# Substitutions in a minibinder against a DUF4304 domain protein

## The starting interface

The starting design is an 87-residue helical minibinder that rests its helices 1 and 4 against a DUF4304 domain-containing protein from Flammeovirgaceae. All structures and binding outcomes described here are computed predictions, not measurements.

Target sequence: MSKRLPIMNSPELESLLYQKLYDFFLQHGFEMMAGKKQFRKTYADGFQNVIFSISQYEEEFFIDMNIGIRFSLVEDIAQQFLDNHKEYHQDSNTLIISIGKFTRNKYFRYKIMDLEDLNFTVEEIQFFLHNEGFSFLNKTSNLKTLDLLLNKYPKKSCKYLYNQSHRCFKGIIVAKLRNNPKFLELVKIYKSQLTVSGAPKPIFGKFERLAGFLATYSVN

Starting design: DEEKLEKLKWRVQSIAMRMSGQFSKEQQPLLARLLQQLENAENTEEVEAAVQKFVDEIKESDSDSSSSSFSYDVSLLLFLLEWYRRR

Computed backbone of the complex, before any changes:
Amino acid sequence: MSKRLPIMNSPELESLLYQKLYDFFLQHGFEMMAGKKQFRKTYADGFQNVIFSISQYEEEFFIDMNIGIRFSLVEDIAQQFLDNHKEYHQDSNTLIISIGKFTRNKYFRYKIMDLEDLNFTVEEIQFFLHNEGFSFLNKTSNLKTLDLLLNKYPKKSCKYLYNQSHRCFKGIIVAKLRNNPKFLELVKIYKSQLTVSGAPKPIFGKFERLAGFLATYSVN
Amino acid sequence: DEEKLEKLKWRVQSIAMRMSGQFSKEQQPLLARLLQQLENAENTEEVEAAVQKFVDEIKESDSDSSSSSFSYDVSLLLFLLEWYRRR
Repeated sequence: MSKRLPIMNSPELESLLYQKLYDFFLQHGFEMMAGKKQFRKTYADGFQNVIFSISQYEEEFFIDMNIGIRFSLVEDIAQQFLDNHKEYHQDSNTLIISIGKFTRNKYFRYKIMDLEDLNFTVEEIQFFLHNEGFSFLNKTSNLKTLDLLLNKYPKKSCKYLYNQSHRCFKGIIVAKLRNNPKFLELVKIYKSQLTVSGAPKPIFGKFERLAGFLATYSVN
Repeated sequence: DEEKLEKLKWRVQSIAMRMSGQFSKEQQPLLARLLQQLENAENTEEVEAAVQKFVDEIKESDSDSSSSSFSYDVSLLLFLLEWYRRR
């Protein structure tokens, strides 16, 4: 007799994963948002979240985990200039990073072939979040750290965002809100980065309007 | 049992392979040594000994200014051994 139970499909695996993680996340103040494939901890200034992505290849399942934060003021300003498709704006992250990039193994995903693999993966996820992930989320939920992570090396890509054009927008927003003395320098650098990356012409116009808006923005 | 031993070996190997992506040239032989010891291991005690030796060697190679480079991964390996011991 087999000592393991088969995993039948991706929705069943996903449901079981969330079920097994529910109490752990609840103990840490996170709400399950199954329809958004995440656990989220909400504050007045935004949220922290952990997002799961499940894929299947043949009889094997792969779980990717992303951890991130939203700083709502940054996102609210950014949305005024970036895109008119806003139906998911309230869910957008300011920073987000995969477990693979976080641990410097960029192709890493949890591989699941049976229920024992899932049970160990649940333990491994909890171990990571307890020892590394929650500390990172707590440390990054402020403008000072956002400014450092987005703007310290402005000529290099930022591993805490997938869209590097958005990094340019959010970088100068955070710089302004933080009263970073290099704000004008960052505007010049990021305009150049958008040119070098071949960003569409409308993106340049939106960036210029954002920079103009921020130049007169009052930070108390 | 033998199935439990092979699963433990596989998980140790998986974690160690993930760590090796960040290994220096001097650390690469540690992976090969671990993999050989895992292949030869006939019980969980031998796997534990192989893992402990690997952990000690990683810690020695990181002893100076980068003592936390593999702290998480080492802790995960030790957690795995404890998890299997209790099952």

Binder helix 4 lays Y72, S75, L76, F79, L80 and W83 along a helical target surface that mixes phenylalanines (F120, F127, F128) with glutamates (E123, E124, E132). From helix 1, K7, R11 and R18 form salt bridges with the target's D114, D117 and E124, while E3 pairs with the target's R4. Each design is compared with the working design, the best one so far.

## Helices 1 and 4 along the target's helical face

R11H replaces a helix 1 arginine that pairs with the target's D117 and packs against its F120. It would seem from the prediction that R11H leaves affinity for the target lower. Histidine still touches F120 but loses the salt bridge, plausibly because it is shorter and mostly uncharged. R11 stays.

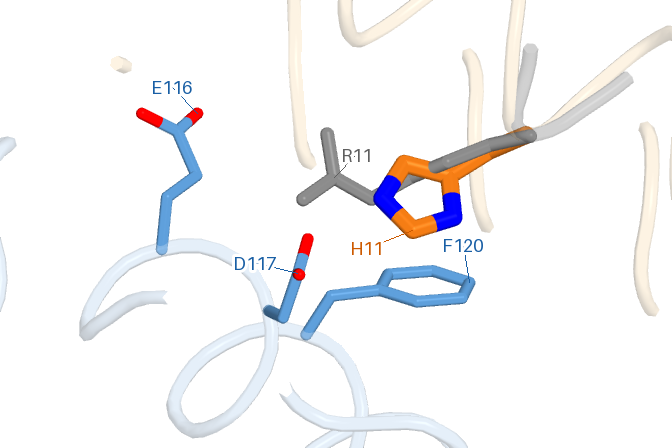
R11H near the target's E116, D117 and F120, with the old side chain gray, the new one orange and target residues blue. Dashes in these pictures mark polar contacts in a single prediction; the text goes by what most predictions agree on, which may be fewer bonds.

F79R changes a helix 4 phenylalanine that lies against the target's E123 and F127. The likely effect of F79R is that predicted binding gets much weaker. The model cannot place this design with confidence, so its contacts are unknown. Arginine could in principle pair with E123, but the ring's nonpolar contact with F127 is probably worth more. F79 stays.

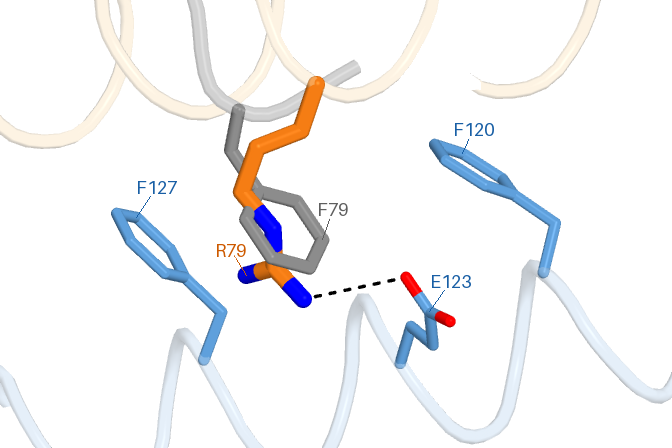
F79R beside the target's F120, E123 and F127.

L76Y enlarges a helix 4 residue that contacts the target's E124 and F127. When L76Y is modeled, the stability of the complex is essentially unaffected. Tyrosine keeps both contacts and hydrogen-bonds to E124, and the binder's F79 gains contacts. However, the binder's R18 loses its salt bridge to E124 and shifts from the target's F108 to R104, while binder S75 leaves F127. Gains and losses may cancel, and L76 is retained.

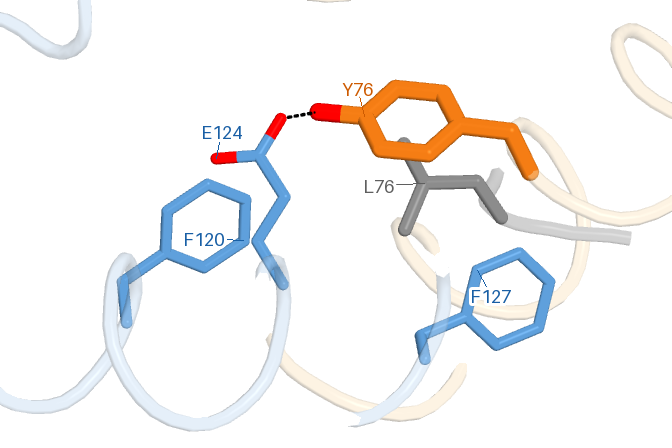
L76Y with the target's F120, E124 and F127.

R11I puts a branched hydrocarbon in place of the arginine that touches the target's D117 and F120. From what the model says, R11I likely diminishes binding sharply. No reliable pose emerges. Isoleucine has no polar group to offer D117 and may fit poorly at this acidic edge of F120. It is not adopted.

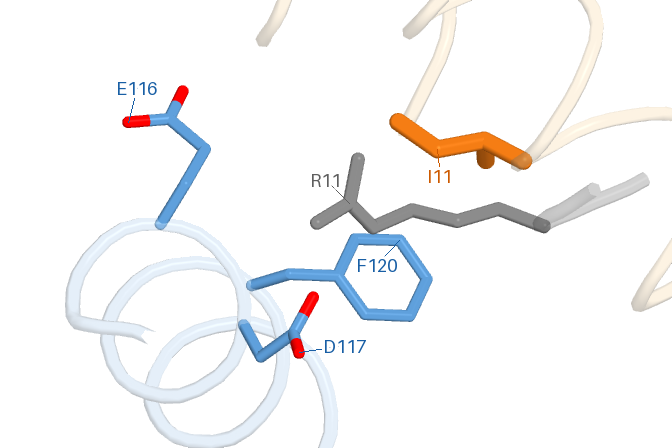
R11I near the target's E116, D117 and F120.

R18Y alters a helix 1 arginine that pairs with the target's E124 and rests on its loop residues N105 and F108. The R18Y form of the binder is predicted to grip the target less tightly. Tyrosine lies against R104, K106 and F108 in that loop, with no link to E124. The new packing apparently fails to replace what arginine provides, so R18 stays.

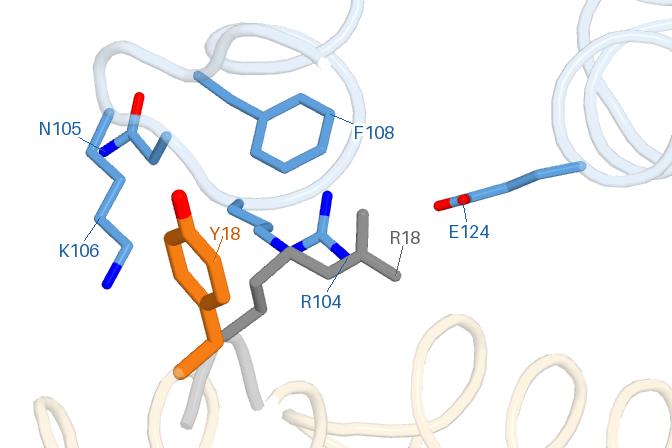
R18Y among the target's R104, N105, K106, F108 and E124.

## The end of the interface around the target's E116 and F120

W83Y exchanges the helix 4 tryptophan that sits on the target's F120 and E123 for a smaller aromatic residue. With W83Y, the binder appears in the model to bind more tightly. Tyrosine touches the same two residues, so the contacts do not explain the gain, although a smaller ring with a hydroxyl may suit these partly charged surroundings. W83Y enters the working design.

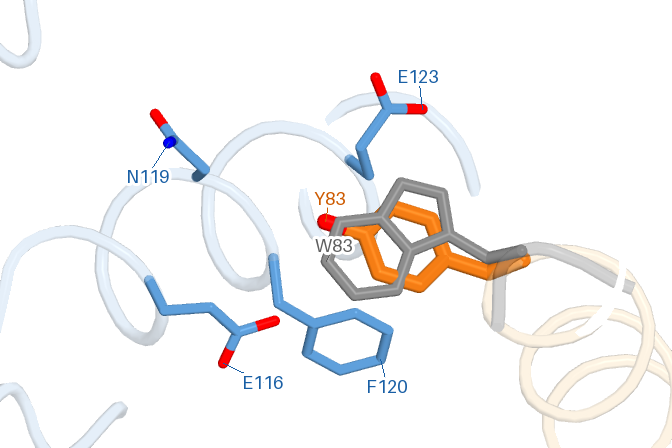
W83Y with the target's E116, N119, F120 and E123.

E3F replaces a helix 1 glutamate that, in the working design, lies close to the like charge of the target's D114. It would seem that E3F leaves predicted affinity higher. Phenylalanine packs against the target's K3 and E116. Both the relief of repulsion and the added packing could contribute, and E3F is carried forward.

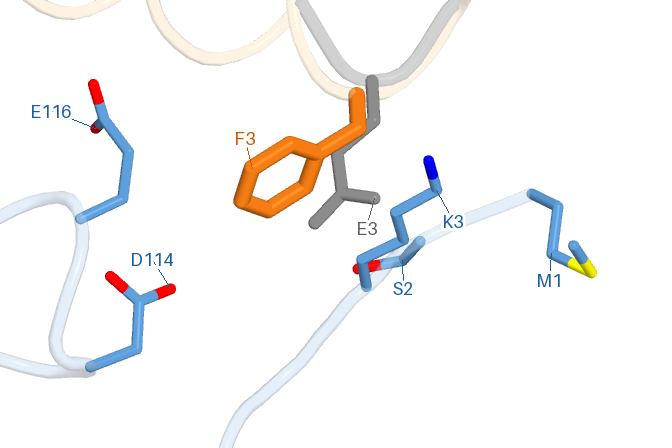
E3F near the target's M1, S2, K3, D114 and E116.

E6R reverses the charge of a helix 1 residue with no stable target contact. The likely effect of E6R is that modeled binding gets neither stronger nor weaker. Arginine finds no lasting partner either, which may be why it matters little, though a hydrogen bond from the binder's Y84 to the target's E116 disappears. The working design is unchanged.

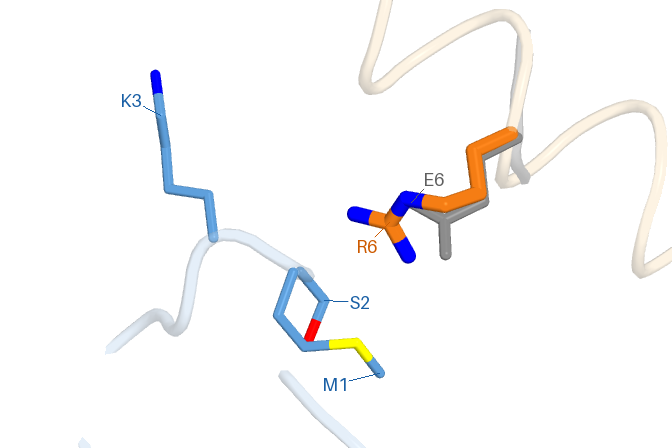
E6R with the target's M1, S2 and K3.

D1A/R11F/L80P changes three binder residues. D1 only grazes the target's K3, R11 now pairs with both E116 and D117 and touches F120, and L80 also rests on F120. When D1A/R11F/L80P is modeled, the complex is greatly destabilized, and the binder's position becomes uncertain. Proline probably disrupts helix 4, and phenylalanine cannot form salt bridges, but the three effects cannot be separated. None of these substitutions is kept.

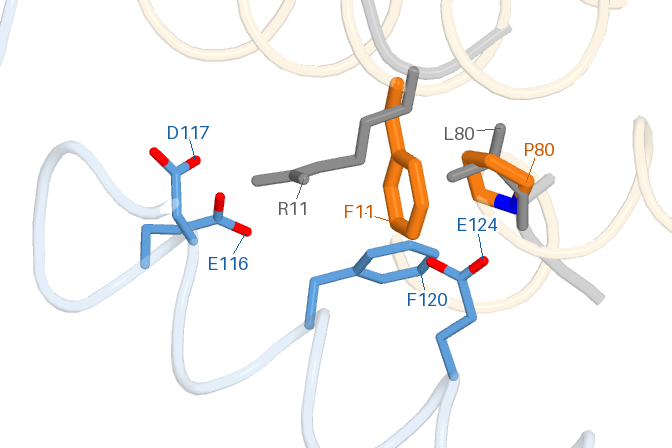
R11F and L80P, laid onto the working design's pose, with the target's E116, D117, F120 and E124.

## The interface margins and the acidic patch

E6R/K53Q/D73H alters residues in helices 1, 3 and 4, none of which touches the target consistently. From what the model says, E6R/K53Q/D73H likely enhances binding. R6 and Q53 remain without partners, whereas H73 packs against the target's T103. The binder's S69 also hydrogen-bonds to the T103 backbone and contacts T103 and R104, while binder Y84 loses its bond to E116. Closer seating around T103 is a plausible cause, and E6R alone makes little difference, but no design isolates K53Q or D73H. All three are carried forward.

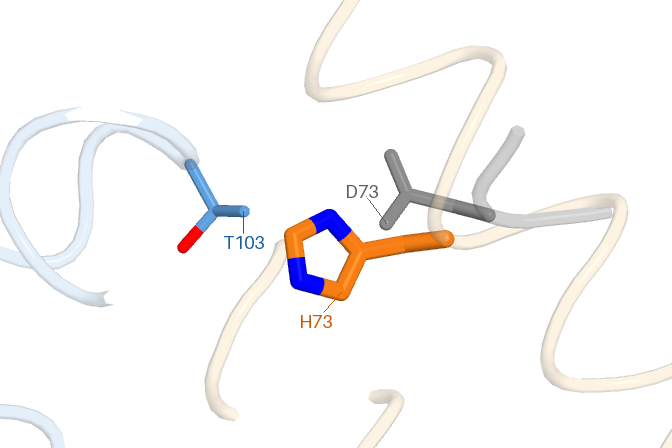
D73H beside the target's T103.

R11H is now made in this updated working design, where the arginine pairs with the target's D117 and touches F120. This R11H form of the binder is predicted to grip the target about as tightly. Histidine packs against both residues. Elsewhere, the binder's K7 and Y84 gain contacts with E116 and its F79 reaches F120, while its R87 loses a salt bridge to E116. These adjustments may offset the missing charge, suggesting that the cost of histidine depends on the rest of the binder. R11 is retained.

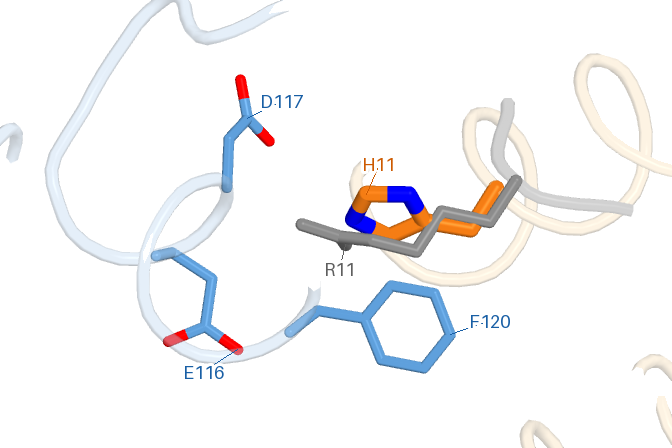
R11H in the updated working design, near the target's E116, D117 and F120.

E42K reverses a charge in a binder loop that makes no regular contact with the target. With E42K, the binder appears in the prediction to bind just as tightly. Lysine also stays clear of the target, presumably too distant to matter, and is not adopted.

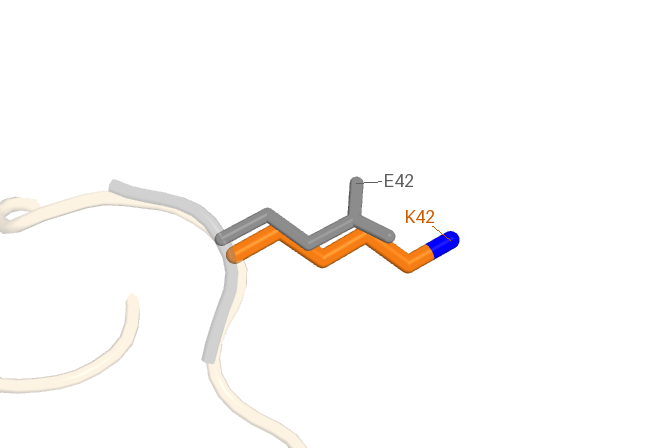
E42K, with no target residue close enough to draw.

K7Q neutralizes the helix 1 lysine that pairs with the target's D114 and D117. It would seem that K7Q leaves computed affinity far lower. Glutamine hydrogen-bonds to E116 instead, and two other contacts vanish: binder W10 with target K111, and binder R87 with target E116. One neutral hydrogen bond is probably a poor substitute for a positive charge between two aspartates. K7 stays.

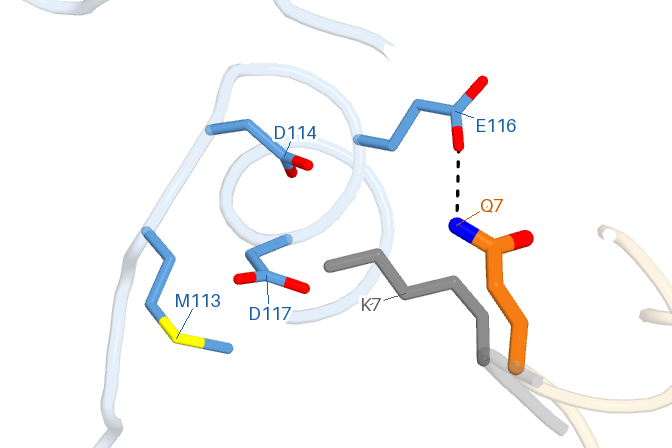
K7Q with the target's M113, D114, E116 and D117.

K25G removes a helix 2 side chain that has no persistent target contact. The likely effect of K25G is that predicted binding stays about level. Glycine makes no contact either, and although the binder's R87 loses its salt bridge to the target's E116, that pairing seems dispensable. K25 is retained.

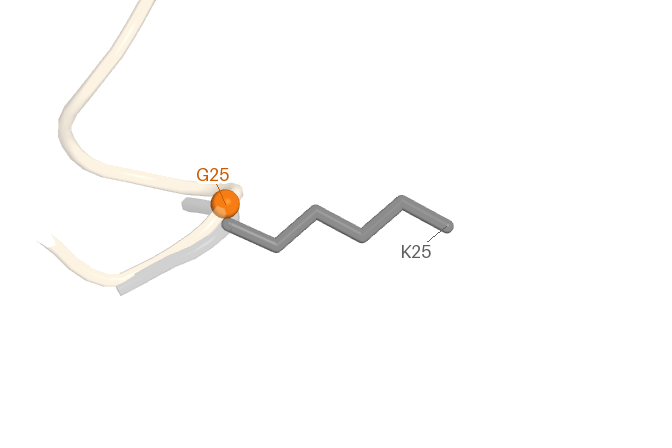
K25G, with no target residue near enough to show.

S75R lengthens a small helix 4 residue that touches the target's F127. When S75R is modeled, the complex is about as stable as before. Arginine gives up F127 for a salt bridge with the target's E132, possibly an even trade because exposed charges are already well hydrated. S75 stays.

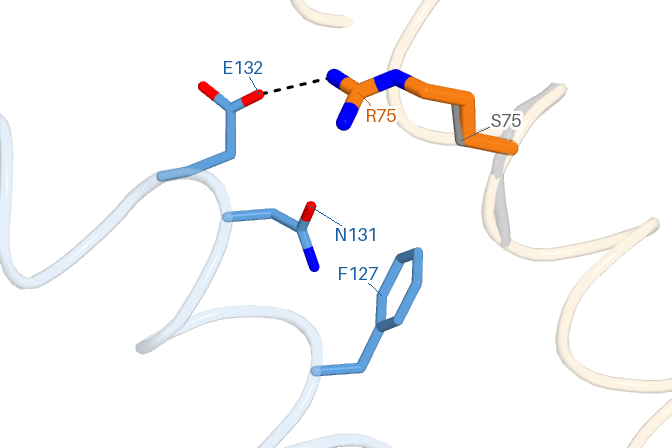
S75R near the target's F127, N131 and E132.

S67T adds a methyl group to a binder loop serine that hydrogen-bonds to the target's R104. From what the model says, S67T likely has no appreciable effect on binding. Threonine packs against R104 without the hydrogen bond, and the two interactions may be of similar value. It is not adopted.

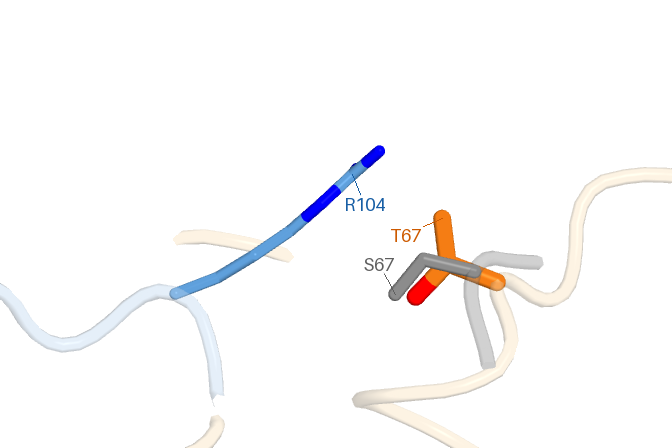
S67T beside the target's R104.

## What the target favors

The best design is E3F/E6R/K53Q/D73H/W83Y. It has a confidently modeled interface and is predicted to bind far better than the starting design.

Final design: DEFKLRKLKWRVQSIAMRMSGQFSKEQQPLLARLLQQLENAENTEEVEAAVQQFVDEIKESDSDSSSSSFSYHVSLLLFLLEYYRRR

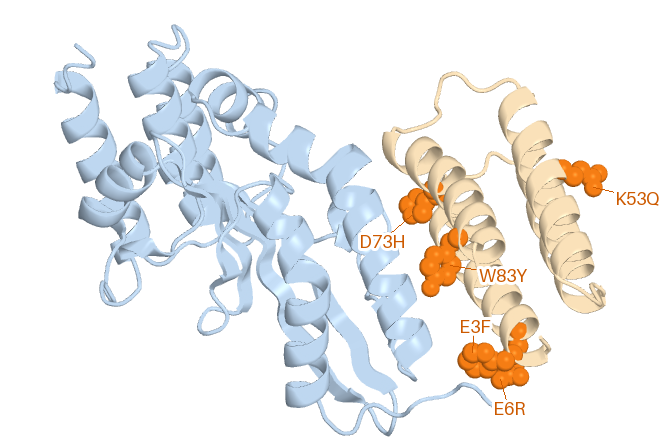
The final complex, with the target pale blue, the binder pale orange and side chains that differ from the start as orange spheres.

The predictions favor positive charge on helix 1 facing the target's acids: K7 at D114 and D117, R18 at E124, and R11 at D117, where histidine is tolerated only in the later design. At binder position 3, they prefer phenylalanine to a glutamate near the target's D114.

On helix 4, they favor nonpolar and aromatic side chains over the target's F120 and F127. F79 appears especially important, position 76 accepts leucine or tyrosine, and position 83 does better with tyrosine, which hydrogen-bonds to the target's E116 in the final design. Binder Y72 and L80 complete this surface, though neither is tested alone, and S69 and H73 may usefully extend it to the target's T103.

The substitutions tried at binder positions 25, 42, 67 and 75 offer no predicted gain. The predictions argue against neutralizing K7, or placing isoleucine at 11, tyrosine at 18 or arginine at 79. Proline within helix 4 is also best avoided on chemical grounds, although it is modeled only alongside other substitutions.